# Substitutions in a nanobody against a NUDIX domain-containing protein

The surface this nanobody covers belongs to a NUDIX domain-containing protein from Streptosporangiales. It consists of a helix, the loop leading into it, and neighbouring strands and loops, where exposed leucines lie among polar and charged side chains.

Target sequence: MLDGRHSVSVAGVVVDERGRALLMQRRDNGHWEAPGGILEQGESIVAGVQREVLEETGLLVTPVGLTGVYKNIVRSIVALVFRCTVDGGVLTPSEESKAFYWATVEEVRTLANEAFAVRVVDAMAHHATVPIRHHDGVRIIG

Starting nanobody: QVQLQESGGGLVQPGGSLRLSCAASGTTYPIELMGWYRQAPGKERELVASIFTSGLTVYAESVEGRFTISRDNVKNTLYLQMNSLKPEDTAMYYCRDQETNSWGQGTQVTVSS

Backbone model:
């Protein structure tokens, strides 16, 4: 149980030259999401994004900007989401990832629930400001 | 800010070896992800190898098995051991702090007979 504390997670939305975003299917629940995970203590934020994307997908990426901040109000998790480009590596399933798909905006909205789709769509779009959003794990609340 | 200084480049015959070094300064803690990139004339800059403070590494397929990246976290120094060099390895080699997107000035490696 959370003891009045928040967990921090990071995610890297990898966008290709055609504007498609990389989704991975999680082995533990079958959900489609951008690569990401819990930020380790002693780890910088950007390096955490790079590590999580590498471990889950096999790709080494460069985060090019923060594209949104998302709080799961039920689980007390604050997610920092970055748009990323590929530097190298080869897409490879991991113990955490089952399958991959390069998705259009419409496909993201079909494959992921609202809470997890919005953060990917936000990173695929050009925004003047970085959105801050709240959700319950399924739906956006504000 | 982080400053990066490469050294160790030079002219070498095919099949030879070189060891590149990159000293990082201007920071009080280890740079979490560092790497070597290279750029041949008329080509785009490409990843050669990267290494995290943990020792986790990534190599380009073209150099895997021939090049070895390493680092000294206390000194914030990055190394690239290049063995079995080929003419296609000829390029300007750049050290990069991949976390902050900082680049060194580069060191030339030329492989020719």
């Amino acid at each position: 149980m959370l003891d009045g504390r928040h967990s921090v997670s990071v995610a890297g939305v990898v966008v290709d030259e055609r504007g498609r975003a990389l989704l991975m299917q999680r082995r533990d629940n079958g959900h489609w999401e951008a690569p990401g995970g819990i930020l380790e203590q002693g780890e910088s934020i950007v390096a955490g994004v790079q590590r999580e994307v590498l471990e889950e997908t096999g790709l080494l990426v460069t985060p090019v900007g923060l594209t949104g901040v998302y709080k799961n109000i039920v689980r007390s998790i604050v997610a920092l989401v970055f748009r990323c480009t590929v530097d190298g590596g080869v897409l490879t399933p991991s113990e955490e990832s089952k399958a991959f798909y390069w998705a259009t905006v419409e496909e993201v909205r079909t494959l992921a629930n609202e809470a997890f789709a919005v953060r990917v769509v936000d990173a695929m779009a050009h925004h003047a400001t970085v959105p801050i959003r709240h959700h319950d794990g399924v739906r956006i609340i504000g | 800010q982080v400053q990066l200084q490469e050294s160790g480049g030079g002219l070498v015959q095919p099949g030879g070896s070189l060891r590149l070094s990159c000293a990082a300064s201007g920071t009080t803690y280890p740079i979490e992800l560092m790497g070597w990139y290279r750029q041949a004339p008329g080509k785009e800059r490409e990843l050669v190898a990267s290494i995290f403070t943990s020792g986790l590494t990534v190599y380009a397929e073209s150099v895997e098995g021939r090049f070895t990246i390493s680092r000294d976290n206390v000194k914030n120094t990055l190394y690239l051991q290049m063995n079995s060099l080929k003419p296609e390895d000829t390029a300007m080699y750049y050290c990069r702090d991949q976390e902050t997107n900082s680049w060194g000035q580069g060191t030339q490696v030329t492989v020719s007979s």

Residues are numbered sequentially along each chain, without an antibody numbering scheme. At the start, the nanobody's CDR1 and CDR2 loops meet the target helix between Ala47 and Leu54, while CDR3 and the framework reach target Leu60, Thr62 and Asp87 on the strands. CDR3 also touches target Ser44 and Val46, where the helix begins. Every structure and every change in binding described here is computed, not measured.

1. The first mutant changes proline 30 to arginine in CDR1, threonine 53 to serine in CDR2 and glutamine 98 to arginine in CDR3. Predicted binding is greatly reduced, so the starting design remains the current lead. Nanobody Pro30 and Thr53 have no stable contact with the target, and Gln98 only grazes target Gln50, Leu60 and Asp87. The mutant cannot be placed reliably on the target, and no single substitution can be blamed.

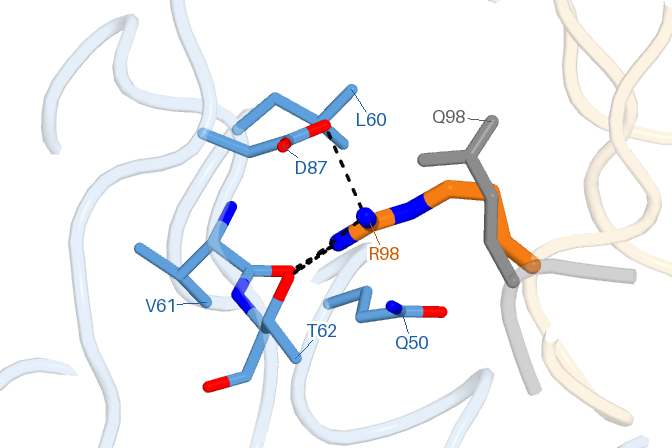
Glutamine 98 to arginine near target Gln50, Leu60 and Asp87, with the old side chain in gray, the new one in orange and target residues in blue. These views use one predicted model apiece and draw its polar contacts as dashes; the text goes by what most predictions agree on, which may be fewer bonds.

2. Changing phenylalanine 52 to leucine in CDR2 is predicted to diminish binding sharply. The Phe52 ring lies against Gln50, Arg51 and Leu54 of the target helix, whereas with leucine no convincing complex emerges. Leucine is also hydrophobic, which suggests that this patch needs the breadth and flat shape of the ring.

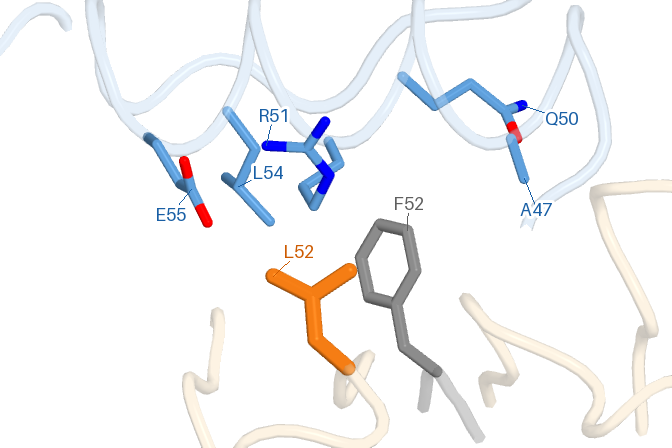
Phenylalanine 52 to leucine beside target Gln50, Arg51 and Leu54.

3. In CDR3, arginine 96 to tyrosine together with glutamate 99 to serine gives a poorer predicted binder. Arg96 forms a salt bridge with target Asp87 and a hydrogen bond to Thr62, while Glu99 hydrogen-bonds to target Ser44 and rests on Val46. Neither replacement keeps a stable contact. Nanobody Glu32 picks up target Ser44, and nanobody Leu47 reaches target Gly88, but these gains apparently do not cover the losses.

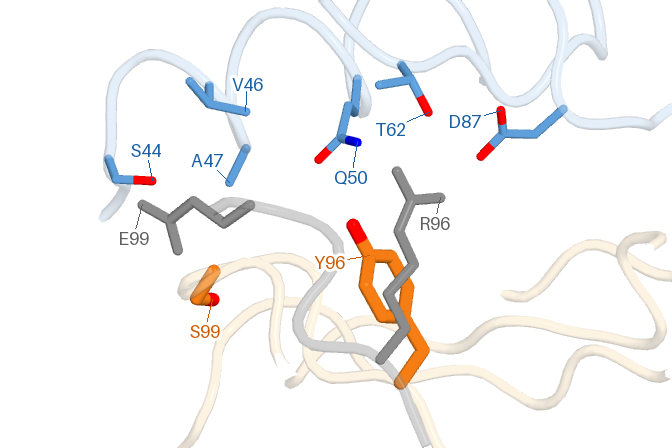
Arginine 96 to tyrosine and glutamate 99 to serine, with target Ser44, Val46, Thr62 and Asp87.

4. This mutant pairs serine 50 to threonine with phenylalanine 52 to isoleucine, both in CDR2. The modelled interface deteriorates severely. Nanobody Ser50 only brushes target Leu60, while Phe52 covers part of the helix, and the mutant has no dependable placement. The threonine's share is unknown, but the result fits the idea that a branched aliphatic side chain cannot stand in for the ring.

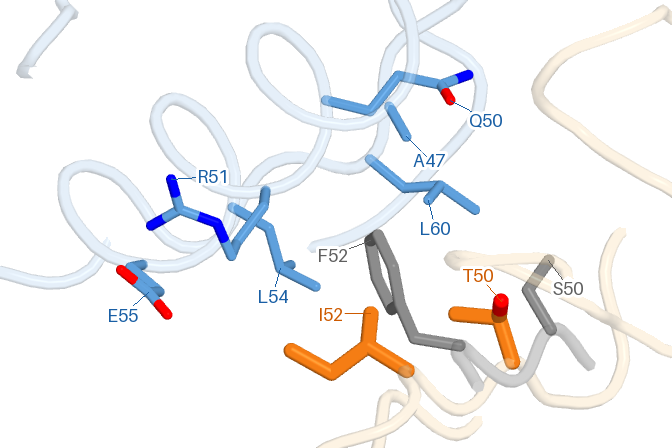
Serine 50 to threonine and phenylalanine 52 to isoleucine, with target Gln50, Arg51, Leu54 and Leu60.

5. Changing leucine 56 to valine in CDR2 leaves predicted binding essentially unchanged, and the current lead stays. Leu56 sits against target Leu54, which the shorter valine hardly reaches. Close packing from this position therefore seems to contribute little.

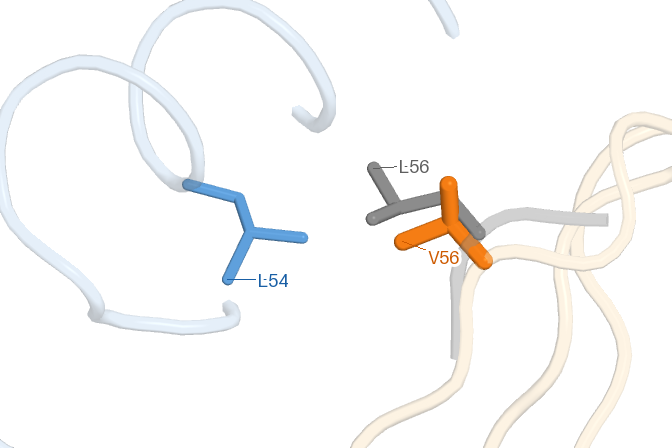
Leucine 56 to valine next to target Leu54.

6. Glutamate 32 to glutamine in CDR1 comes with leucine 56 to isoleucine. Predicted binding is improved, and both substitutions enter the current lead. Glu32 touches target Ala47 but holds its negative charge close to target Glu43. Neutral Gln32 keeps the Ala47 contact, settles against Glu43 and Ser44, and hydrogen-bonds to the backbone of target Gly42 and Ser44. Ile56 only skims target Leu54, and nanobody Val58 loses its contact with target Leu60. Relieved repulsion and new hydrogen bonds at position 32 are the likelier cause, although this mutant does not separate the two substitutions.

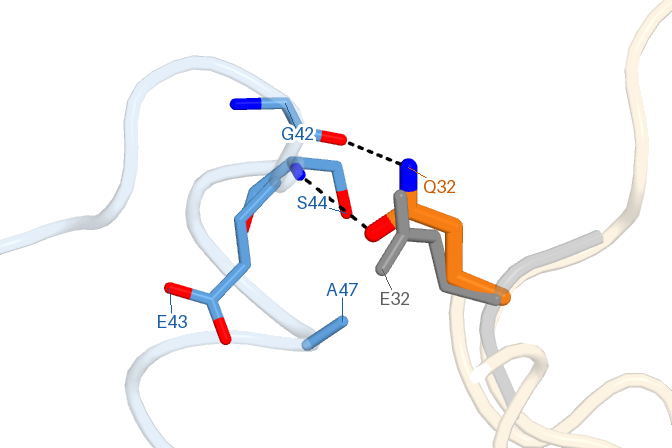
Glutamate 32 to glutamine among target Gly42, Glu43, Ser44 and Ala47.

7. Shortening glutamine 98 to asparagine in CDR3 is predicted to be damaging. Both residues make a backbone hydrogen bond to target Gln50, so the contacts do not explain the difference.

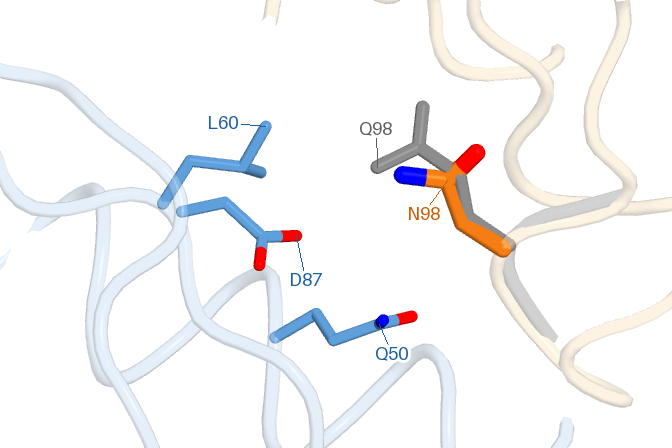
Glutamine 98 to asparagine near target Gln50, Leu60 and Asp87.

8. With isoleucine 56 to tyrosine, predicted binding is reduced. Tyrosine lies against target Leu54 more fully than isoleucine does, yet nanobody Leu47, in the framework, loses its contact with target Asp87. The bulky ring may shift the nanobody enough that a local gain costs packing elsewhere.

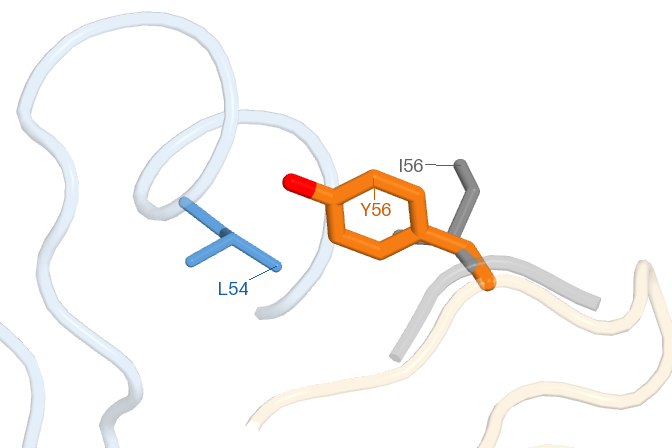
Isoleucine 56 to tyrosine next to target Leu54.

9. Changing proline 30 to isoleucine in CDR1 is predicted to boost binding, and this mutant becomes the current lead. Neither residue has a lasting contact with the target, but nanobody Val58 regains its packing against target Leu60. Proline restricts the backbone, so replacing it may let the loop settle differently, an indirect effect that the contacts cannot confirm.

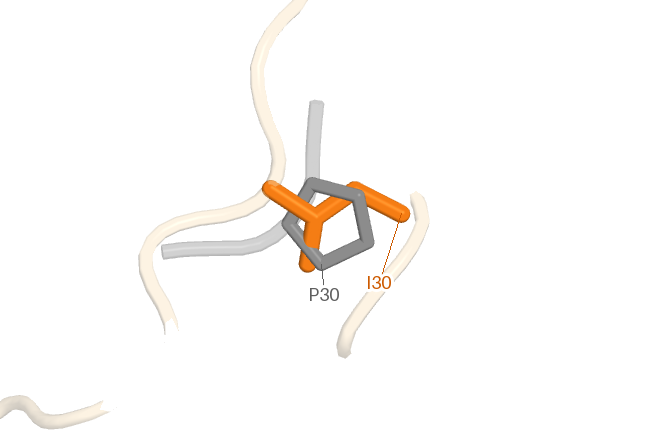
Proline 30 to isoleucine, with no target residue near enough to be drawn.

10. The next mutant combines glutamine 32 to glutamate and methionine 34 to tryptophan in CDR1 with isoleucine 56 to leucine. It is a much poorer predicted binder. Glu32 keeps the hydrogen bond to the backbone of target Ser44, but loses the one to Gly42 and the packing against Glu43. Position 34 has no stable target contact before or after, though tryptophan could strain the nanobody's own packing. Leu56 now rests on target Leu54 and nanobody Glu99 on target Val46, so suspicion falls on one or both CDR1 substitutions.

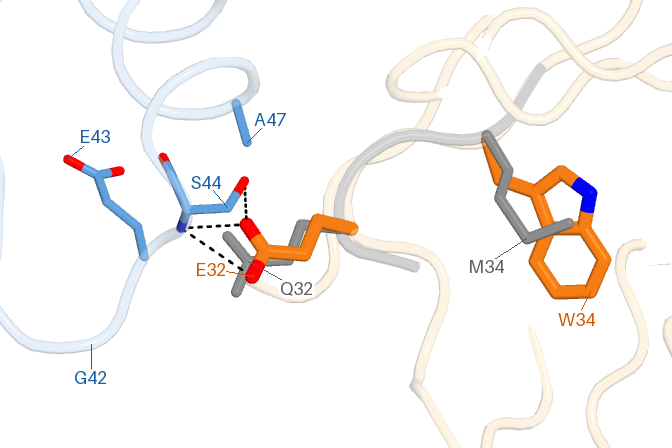
Glutamine 32 to glutamate and methionine 34 to tryptophan, with target Gly42, Glu43, Ser44 and Ala47.

11. Leucine 33 to methionine in CDR1, together with arginine 96 to phenylalanine, is predicted to be highly damaging. In the current lead, Leu33 leans on target Gln50 and Arg96 engages target Thr62 and Asp87. The mutant yields no trustworthy bound arrangement. Phenylalanine can supply neither the salt bridge nor the side-chain hydrogen bond, which is a plausible cause, but the methionine may contribute too.

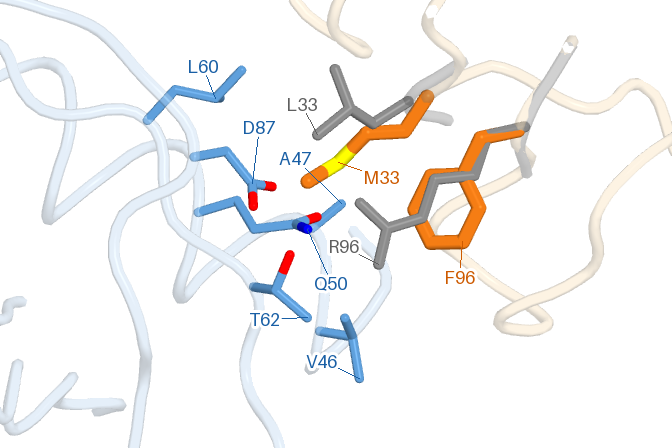
Leucine 33 to methionine and arginine 96 to phenylalanine, laid onto the current lead's pose, with target Gln50, Thr62 and Asp87.

12. Isoleucine 56 to leucine and valine 58 to isoleucine in CDR2 are joined by threonine 100 to arginine in CDR3. The modelled interface improves, and all three pass into the current lead. Leu56 restores close contact with target Leu54, and Ile58 spans target Leu54 and Leu60 as valine does, with one more carbon. Position 100 makes no steady contact in either form, although its neighbour Glu99 gains packing against target Val46. Fuller coverage of the two target leucines may be the reason, but the credit belongs to the set.

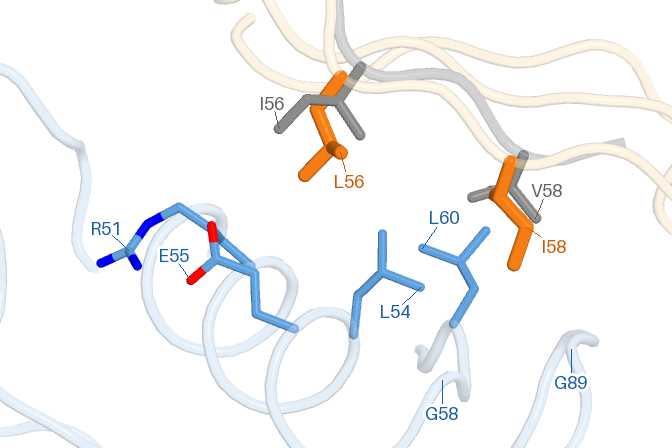
Isoleucine 56 to leucine and valine 58 to isoleucine around target Leu54 and Leu60.

13. Changing leucine 56 to aspartate reduces predicted binding. Aspartate gives up the contact with target Leu54, and nanobody Ile58 loses that same partner. Since valine is tolerated here with little contact, the trouble is probably a charged group beside a hydrophobic patch, more than the shorter side chain.

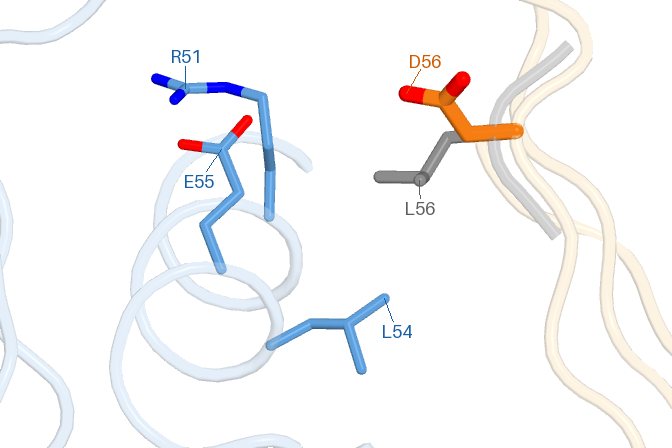
Leucine 56 to aspartate near target Arg51, Leu54 and Glu55.

14. Glutamine 32 to aspartate is predicted to diminish binding greatly. Asp32 hydrogen-bonds to the backbone of target Ser44 and touches Ala47, but the bond to Gly42 and the packing against Glu43 and Ser44 disappear. Further away, nanobody Phe52 trades target Leu54 for Ala47, and nanobody Leu47 loses target Asp87. Aspartate is both shorter than glutamine and negative near target Glu43, and either property could be responsible.

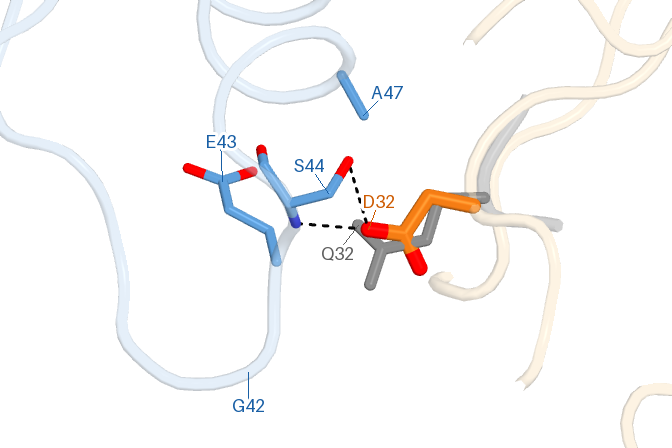
Glutamine 32 to aspartate among target Gly42, Glu43, Ser44 and Ala47.

15. This mutant carries glutamine 32 to glutamate, leucine 33 to asparagine and arginine 100 to threonine. Predicted binding is steeply reduced. No reliable complex is available to inspect, so only the old contacts offer clues. An acid replaces the glutamine beside target Glu43, and a polar amide replaces the leucine on target Gln50. Arg100 has no stable target contact to lose, though its part cannot be separated from the others.

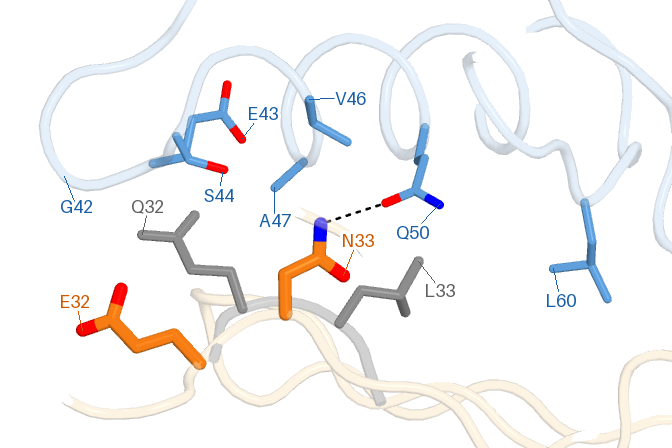
Glutamine 32 to glutamate and leucine 33 to asparagine, with target Gly42, Glu43, Ser44 and Gln50.

16. On changing glutamine 32 to threonine, the modelled interface deteriorates markedly. Thr32 touches target Ala47 but makes neither hydrogen bond to the backbone of Gly42 and Ser44, and nanobody Phe52 loses target Leu54. Threonine is neutral, so avoiding a negative charge appears insufficient. The target loop seems also to need the reach and hydrogen-bonding amide of glutamine.

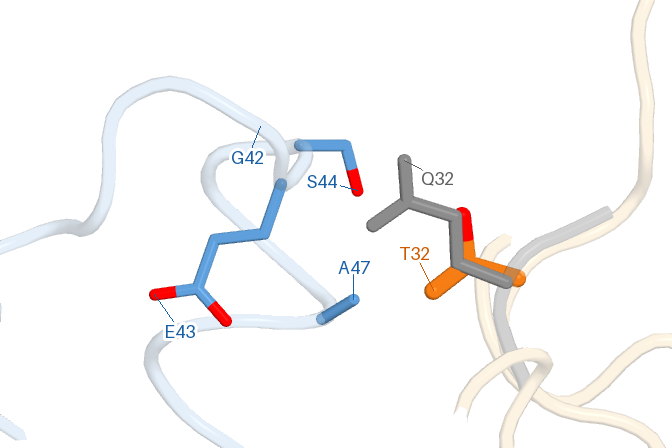
Glutamine 32 to threonine among target Gly42, Glu43, Ser44 and Ala47.

The best design overall is mutant 12, a far better predicted binder than the start, with a confidently modelled interface. It carries proline 30 to isoleucine, glutamate 32 to glutamine, valine 58 to isoleucine and threonine 100 to arginine, while position 56 is back to its original leucine.

Final nanobody: QVQLQESGGGLVQPGGSLRLSCAASGTTYIIQLMGWYRQAPGKERELVASIFTSGLTIYAESVEGRFTISRDNVKNTLYLQMNSLKPEDTAMYYCRDQERNSWGQGTQVTVSS

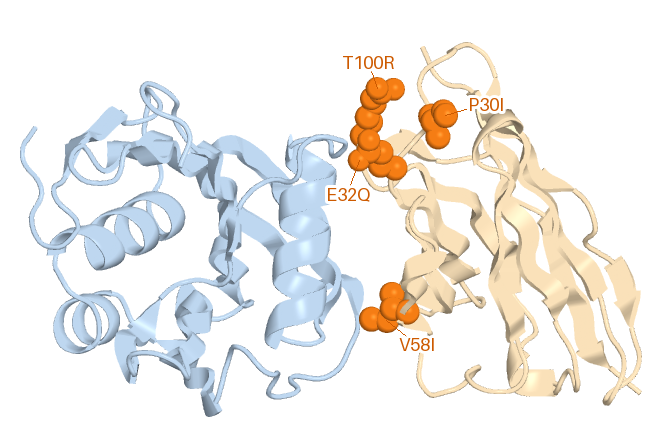
The whole final complex, with the target in pale blue, the nanobody in pale orange and side chains that differ from the start as orange spheres.

Against this target, the predictions favor a hydrophobic centre flanked by polar anchors. In the centre, they favor an aromatic ring at nanobody position 52 over target Gln50, Arg51 and Leu54, with Leu33 alongside, and aliphatic side chains at nanobody positions 47, 56 and 58 covering target Leu54 and Leu60. On one flank, nanobody Gln32 bonds to the backbone of target Gly42 and Ser44, and nanobody Glu99 also engages Ser44. On the other, nanobody Arg96 and Tyr37 meet target Asp87, although Tyr37, like Leu47, is never varied. The predictions also prefer glutamine to asparagine at position 98 and isoleucine to proline at position 30, for reasons the contacts leave open.

They disfavor an acid or threonine at nanobody position 32, a branched aliphatic residue at 52, and aspartate or tyrosine at 56. Mutants that put an aromatic residue at 96 or replace Leu33 are also poorer predicted binders, though those substitutions appear only in combination with others.